Nanobody variants against a Rickettsia transcriptional regulator

The target is a phage-related transcriptional regulator from Rickettsia.

Target sequence: MSDKHIIEYQGKPAFVVLPFNEYQELINFKKRHITDEELYLEGIAKNEEYFPEELVQKILSGENPIKVYREYRGLSQEQLATKIGKTKQYISAIEKGSRTGTIDTLKKLSTVLNIDLDML

Starting nanobody, numbered sequentially rather than by an antibody scheme: EVQLVESGGGVVQPGRSLRLSCAASGFTISDYGMHWVRQAPGKGLEWIGWIGYRGRTYYNPSLKSLVTISRDDSTNTLYLQMNSLRAEDTAIYYCARTGFDSGGQFDIYWGKGTLVTVSS

Predicted structure:
Amino acid sequence: MSDKHIIEYQGKPAFVVLPFNEYQELINFKKRHITDEELYLEGIAKNEEYFPEELVQKILSGENPIKVYREYRGLSQEQLATKIGKTKQYISAIEKGSRTGTIDTLKKLSTVLNIDLDML
Amino acid sequence: EVQLVESGGGVVQPGRSLRLSCAASGFTISDYGMHWVRQAPGKGLEWIGWIGYRGRTYYNPSLKSLVTISRDDSTNTLYLQMNSLRAEDTAIYYCARTGFDSGGQFDIYWGKGTLVTVSS
Repeated sequence: MSDKHIIEYQGKPAFVVLPFNEYQELINFKKRHITDEELYLEGIAKNEEYFPEELVQKILSGENPIKVYREYRGLSQEQLATKIGKTKQYISAIEKGSRTGTIDTLKKLSTVLNIDLDML
Repeated sequence: EVQLVESGGGVVQPGRSLRLSCAASGFTISDYGMHWVRQAPGKGLEWIGWIGYRGRTYYNPSLKSLVTISRDDSTNTLYLQMNSLRAEDTAIYYCARTGFDSGGQFDIYWGKGTLVTVSS
């Protein structure tokens, strides 16, 4: 039974009450559906991405993943910086952990490095 | 305090299946990348697979058909399902968290490991 009750506050929907099993189904569906759909569409557009175990081992040893992927793609810090409209010093600071990348910067990096944002 | 505690290991006969758990505390598991890694006696670390913070999974190609990684966000627990176990799967199995902290530093936290022995 999938009845839901909407509780309004000041005339607007504010809360919904669901049986716990339906809540679990929605959460699991959301994760699986989004993930599976993204993977399916990406697979249609190109081959499933292969990641060398060597890259993963570098990340697991503590290397910054942006640096690891940049080097895997054959890019210098200056080349990567130019591609995202930043300075070499900005890339260096991100790779050392002394500067936090913005959401927009991370999106640009994922595009230039040709990796899913989920890989970061 | 970040903690990762693996469980579900033990002695199992060849051909059987086994599910390992990794209980996480001190952080929300869906905010980070989570890995399974194993180390057989006298061998180096072997990466098994990875689940990204949005739920997309990536596997070591040599193990892809034999393992499944999942997580349950409501219990903050990571799982490794292993099928068709063989003696060569005998190892200590670790979970690990990767990701950036709020200061932009890339960090890795390792669990204590759980021993799986596959023996007739």

All structures and outcomes here come from computational predictions of the binding interface, and none is measured.

The starting nanobody is the first reference, and F100I/F106M replaces two aromatic residues in its CDR3 loop. Phe100 lies against the target's Asn64 and Pro65, and Phe106 against its Ile59, Gly62 and Pro65. The variant ranks far lower. It cannot be placed reliably on the target, so its contacts are unknown. Losing both rings around the proline may be costly, though their effects cannot be separated.

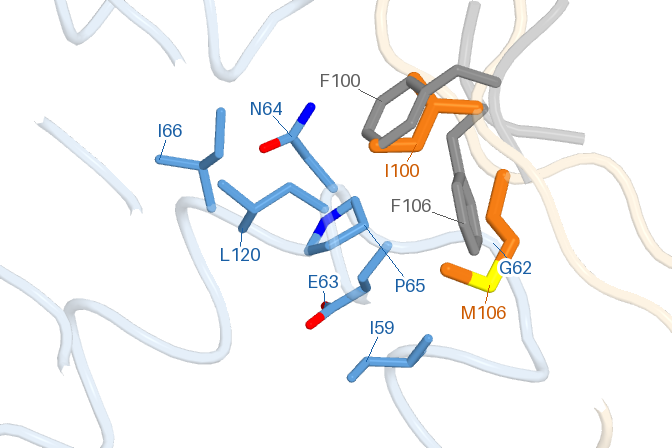
F100I/F106M near target Ile59, Asn64 and Pro65, with old side chains gray, new ones orange and target residues blue. Each close-up shows one of several predicted models, with close polar atoms joined by dashes; the description keeps to bonds found in a majority of the models.

R54G/I108M changes Arg54 in CDR2, whose backbone hydrogen-bonds to target Asp118, and Ile108 in CDR3, which covers target Leu60, Ser61 and Gly62. The pair is predicted to diminish binding. Without a dependable model of the complex, the cause stays open.

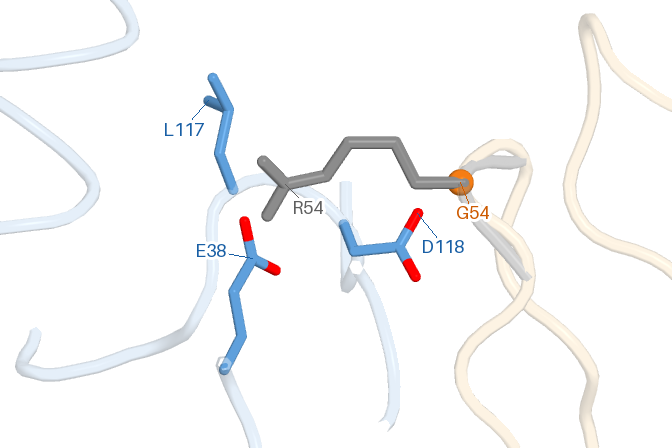
R54G near target Leu117 and Asp118, with the variant laid onto the reference pose.

G52L adds a side chain in CDR2, where glycine only grazes target Asp118. The ranking is essentially unchanged, and the reference stays. Leu52 reaches target Asp116, Asp118 and Met119, but the backbone of binder Tyr53 loses its hydrogen bond to Asp118, so gains and losses may cancel.

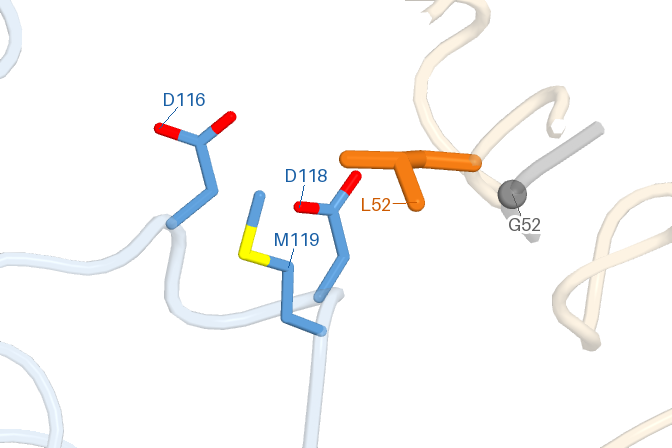
G52L beside target Asp116, Asp118 and Met119.

R54K/I108T replaces the arginine beside target Asp118 and the isoleucine over target Leu60 to Gly62. This variant ranks lower, and its placement is uncertain. Lysine keeps the charge, whereas threonine puts a polar group beside a leucine, a plausible but unproven cost.

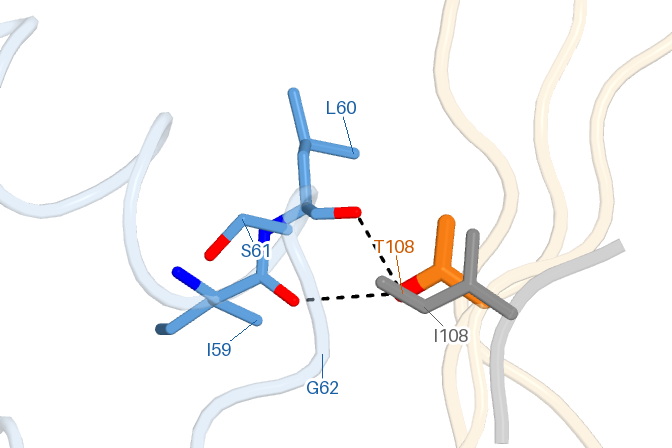
I108T beside target Ile59, Leu60, Ser61 and Gly62.

T98I/G104E alters two CDR3 residues at the edge of contact, Thr98 near target Leu60 and Gly104 near target Gly97 and Thr100. Predicted binding diminishes sharply. No reliable pose emerges, and the faint original contacts do not explain the drop. The loop may need small residues here to keep its shape.

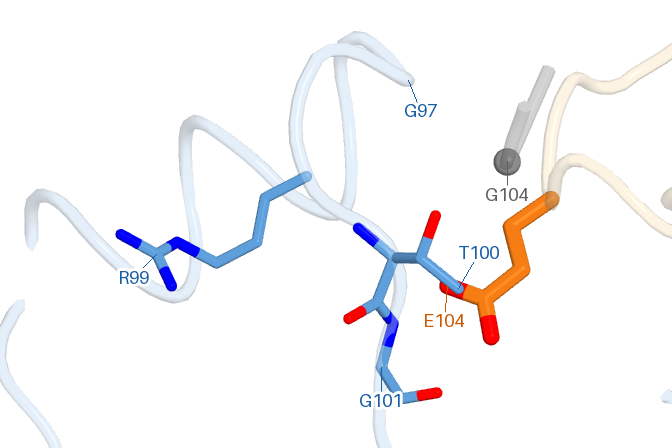
G104E near target Gly97, Arg99 and Thr100, with the variant laid onto the reference pose.

G52L/Y53R changes both the glycine grazing target Asp118 and Tyr53, which rests on that aspartate and bonds to it through the backbone. The variant ranks higher and becomes the reference. Leu52 again meets target Asp116, Asp118 and Met119. Arg53 forms a salt bridge with Asp118 and hydrogen-bonds to the target backbone at Leu117, Asp118 and Leu120. Since G52L alone is neutral, the gain probably comes from arginine, whose positive charge and hydrogen-bond donors suit this acidic end of the target.

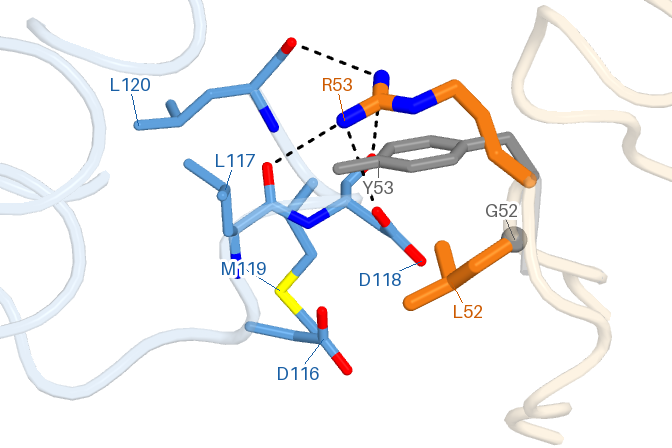
G52L/Y53R beside target Asp116 through Leu120, with the old binder laid onto the new pose.

In S102L/F106V, the original Ser102 skims target Thr100, while Phe106 covers target Ile59, Gly62 and Pro65. The result ranks lower. Leu102 remains peripheral, Val106 only brushes the target's Gly62 to Pro65 stretch, and binder Arg53 loses its bond to target Leu120. Valine is probably too short to fill the ring's place, and new contacts from binder Arg86 and Asp89 to target Arg32 evidently do not compensate.

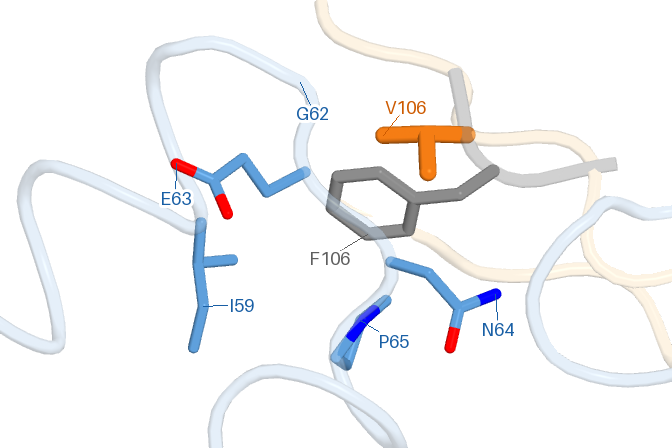
F106V beside target Ile59 and Gly62 through Pro65.

R53E reverses the charge of the residue that pairs with target Asp118 and bonds to the surrounding backbone. It is predicted to diminish binding. Glu53 loses those bonds and sits close to the aspartate, while binder Leu52 loses contact with target Met119. Repulsion between like charges likely adds to the cost.

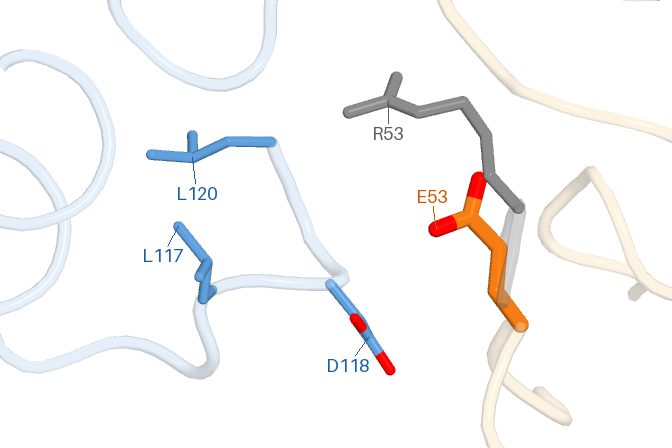
R53E beside target Leu117, Asp118 and Leu120.

G103Q/F106N replaces Gly103, in faint contact with target Gly97 and Thr100, and the ring over target Ile59, Gly62 and Pro65. The variant ranks about level with the reference and is not kept. Asn106 retains only Pro65 of those partners, but the backbone of Gln103 hydrogen-bonds to target Thr100. That bond may offset the lost packing, or asparagine may be tolerable on this partly polar surface.

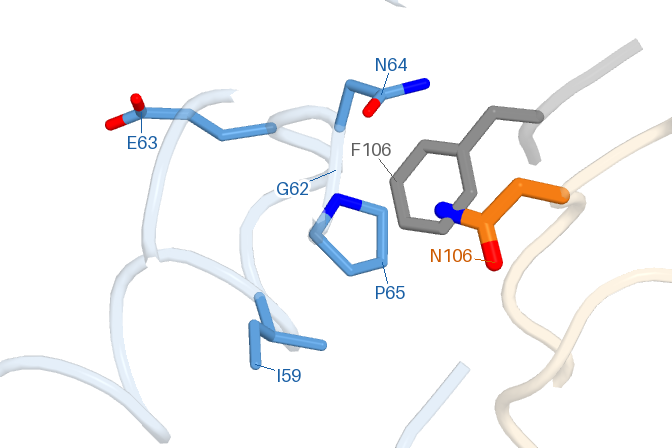
F106N beside target Ile59 and Gly62 through Pro65.

R54K alone swaps an arginine that now meets target Asp118 through packing, a backbone hydrogen bond and a salt bridge. Predicted binding holds steady, and Arg54 stays. Lys54 keeps everything but the salt bridge, which suggests that this particular bridge contributes little.

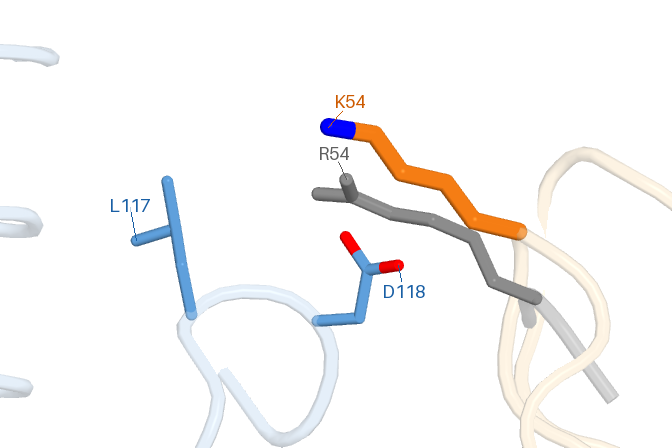
R54K beside target Leu117 and Asp118.

L52F/I108L changes Leu52, set against target Asp116, Asp118 and Met119, and Ile108, set against target Leu60. The pair ranks lower. Phe52 loses Asp116, while Leu108 adds target Ser61. Binder Tyr58 leaves Met119 and gains a hydrogen bond to the backbone of target Phe51. The ring may crowd its neighbours, although either substitution could be responsible.

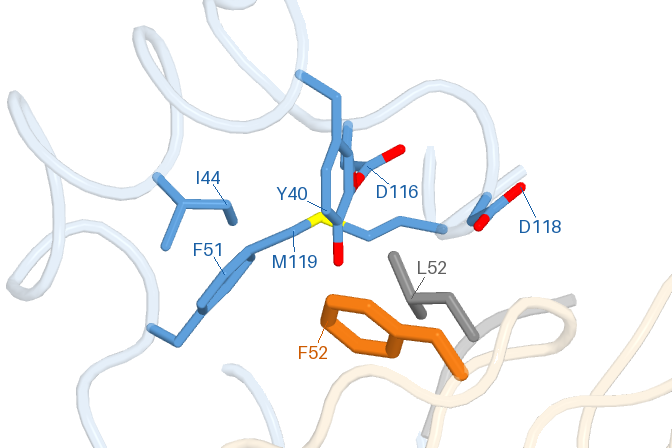
L52F among target Phe51, Asp116, Asp118 and Met119.

W50R/Y58F alters two CDR2 aromatics that both contact target Phe51 and Met119. Binding is predicted to diminish. Arg50 trades those contacts for a hydrogen bond to target Tyr69, Phe58 touches target Asn47 and Met119, and binder Arg53 loses its bond to the backbone of target Asp118. A charge probably suits this hydrophobic patch poorly, though the missing tyrosine hydroxyl may also matter.

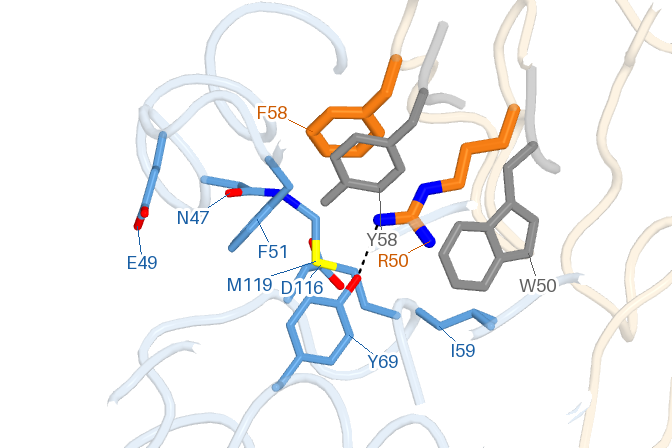
W50R/Y58F among target Asn47, Phe51, Tyr69 and Met119.

F100M replaces the ring that now spans target Asn64, Pro65 and Leu120. This single substitution ranks lower. Met100 reaches only Pro65, suggesting that a broad, flat ring covers this surface better than a narrow, flexible chain.

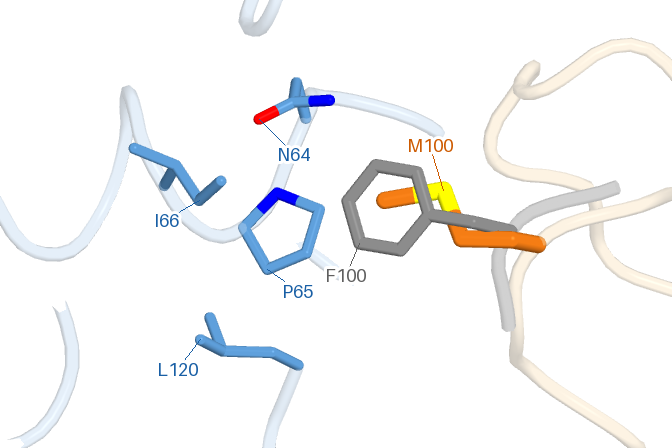
F100M beside target Asn64, Pro65, Ile66 and Leu120.

G103S/I108V changes the glycine near target Gly97 and Thr100 and the isoleucine on target Leu60. It is predicted to boost binding and becomes the reference. Ser103 stays marginal and Val108 still meets Leu60, so their own contacts do not explain the gain. Binder Phe106, however, adds target Glu63 and Asn64, which suggests that one or both substitutions help CDR3 settle against the target.

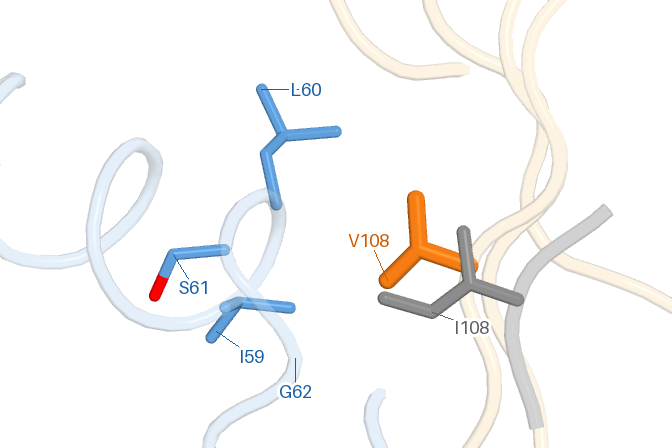
I108V beside target Ile59, Leu60, Ser61 and Gly62.

R54K/V108T replaces the arginine paired with target Asp118 and the valine on target Leu60. The variant ranks lower. Lys54 again lacks the salt bridge, and Thr108 keeps Leu60 while adding a hydrogen bond to its backbone. However, binder Phe106 loses target Glu63 and Asn64, and binder Asn60 loses a bond to target Glu53. Because R54K alone is neutral in the previous reference, threonine is the likelier cause, perhaps because its hydroxyl shifts the loop.

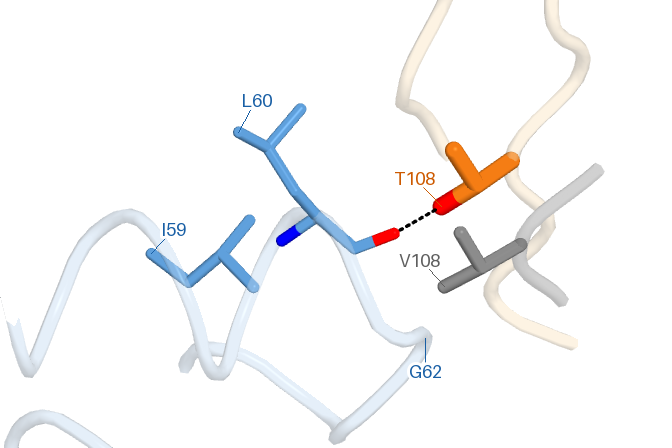
V108T beside target Ile59, Leu60 and Gly62.

W50I replaces a tryptophan lying against target Phe51, Ile59 and Met119. It ranks higher and becomes the reference. Ile50 keeps only Phe51, and binder Tyr58 gives up Met119 while gaining a hydrogen bond to target Asp116. Binder Trp47 and Arg53 lose bonds to target Glu53 and Leu120, respectively. The contacts alone do not explain the gain, but a compact hydrophobic residue may let its neighbours fit more comfortably.

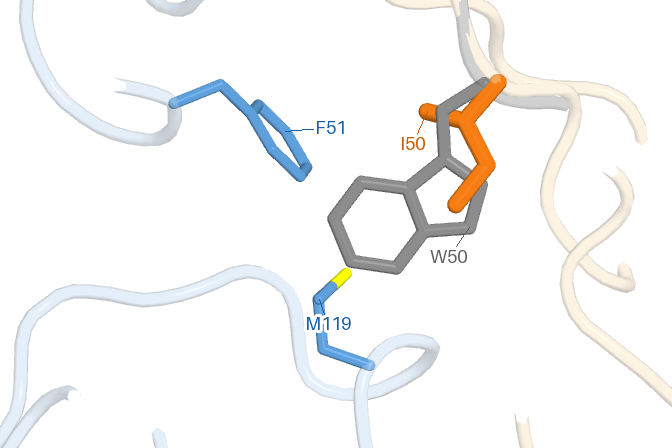
W50I beside target Phe51 and Met119, with the old binder laid onto the new pose.

The best design overall carries W50I/G52L/Y53R/G103S/I108V. It ranks far higher than the start, and its interface is predicted with confidence.

Final sequence: EVQLVESGGGVVQPGRSLRLSCAASGFTISDYGMHWVRQAPGKGLEWIGIILRRGRTYYNPSLKSLVTISRDDSTNTLYLQMNSLRAEDTAIYYCARTGFDSSGQFDVYWGKGTLVTVSS

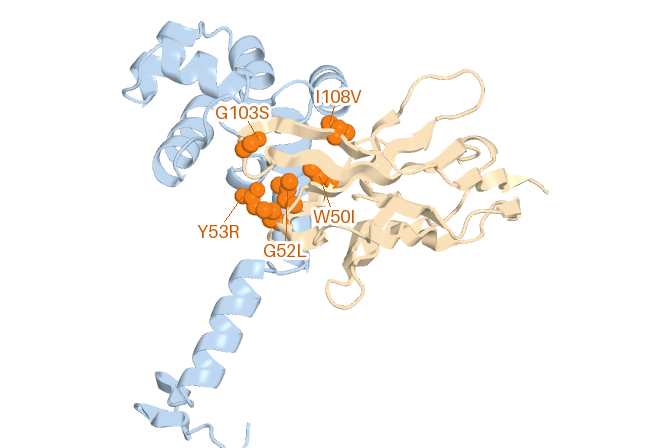
The final complex, with the target pale blue, the binder pale orange and side chains that differ from the start as orange spheres.

The predictions favor positive charge in CDR2 facing the target's acidic end. Binder Arg53 and Arg54 pair with target Asp118, and binder Arg56 with target Asp116. Arginine at 53 has the clearest support, while 54 tolerates lysine. Nearby, the preferred binder has medium-sized hydrophobic residues, Ile50 on target Phe51 and Leu52 against the two aspartates, with Tyr58 linking Phe51 and Asp116.

In CDR3, the predictions favor phenylalanine at 100 and 106 around target Pro65, although asparagine at 106 is tolerated alongside Gln103. They also favor a small nonpolar valine at 108, in combination with Ser103, joining binder His35 and Trp110 around target Leu60.

The predictions argue against negative charge at 53, methionine at 100 and probably threonine at 108. The pairs F100I/F106M and T98I/G104E fare especially poorly, and R54G/I108M, S102L/F106V, L52F/I108L and W50R/Y58F are also disfavored, without either member being singled out.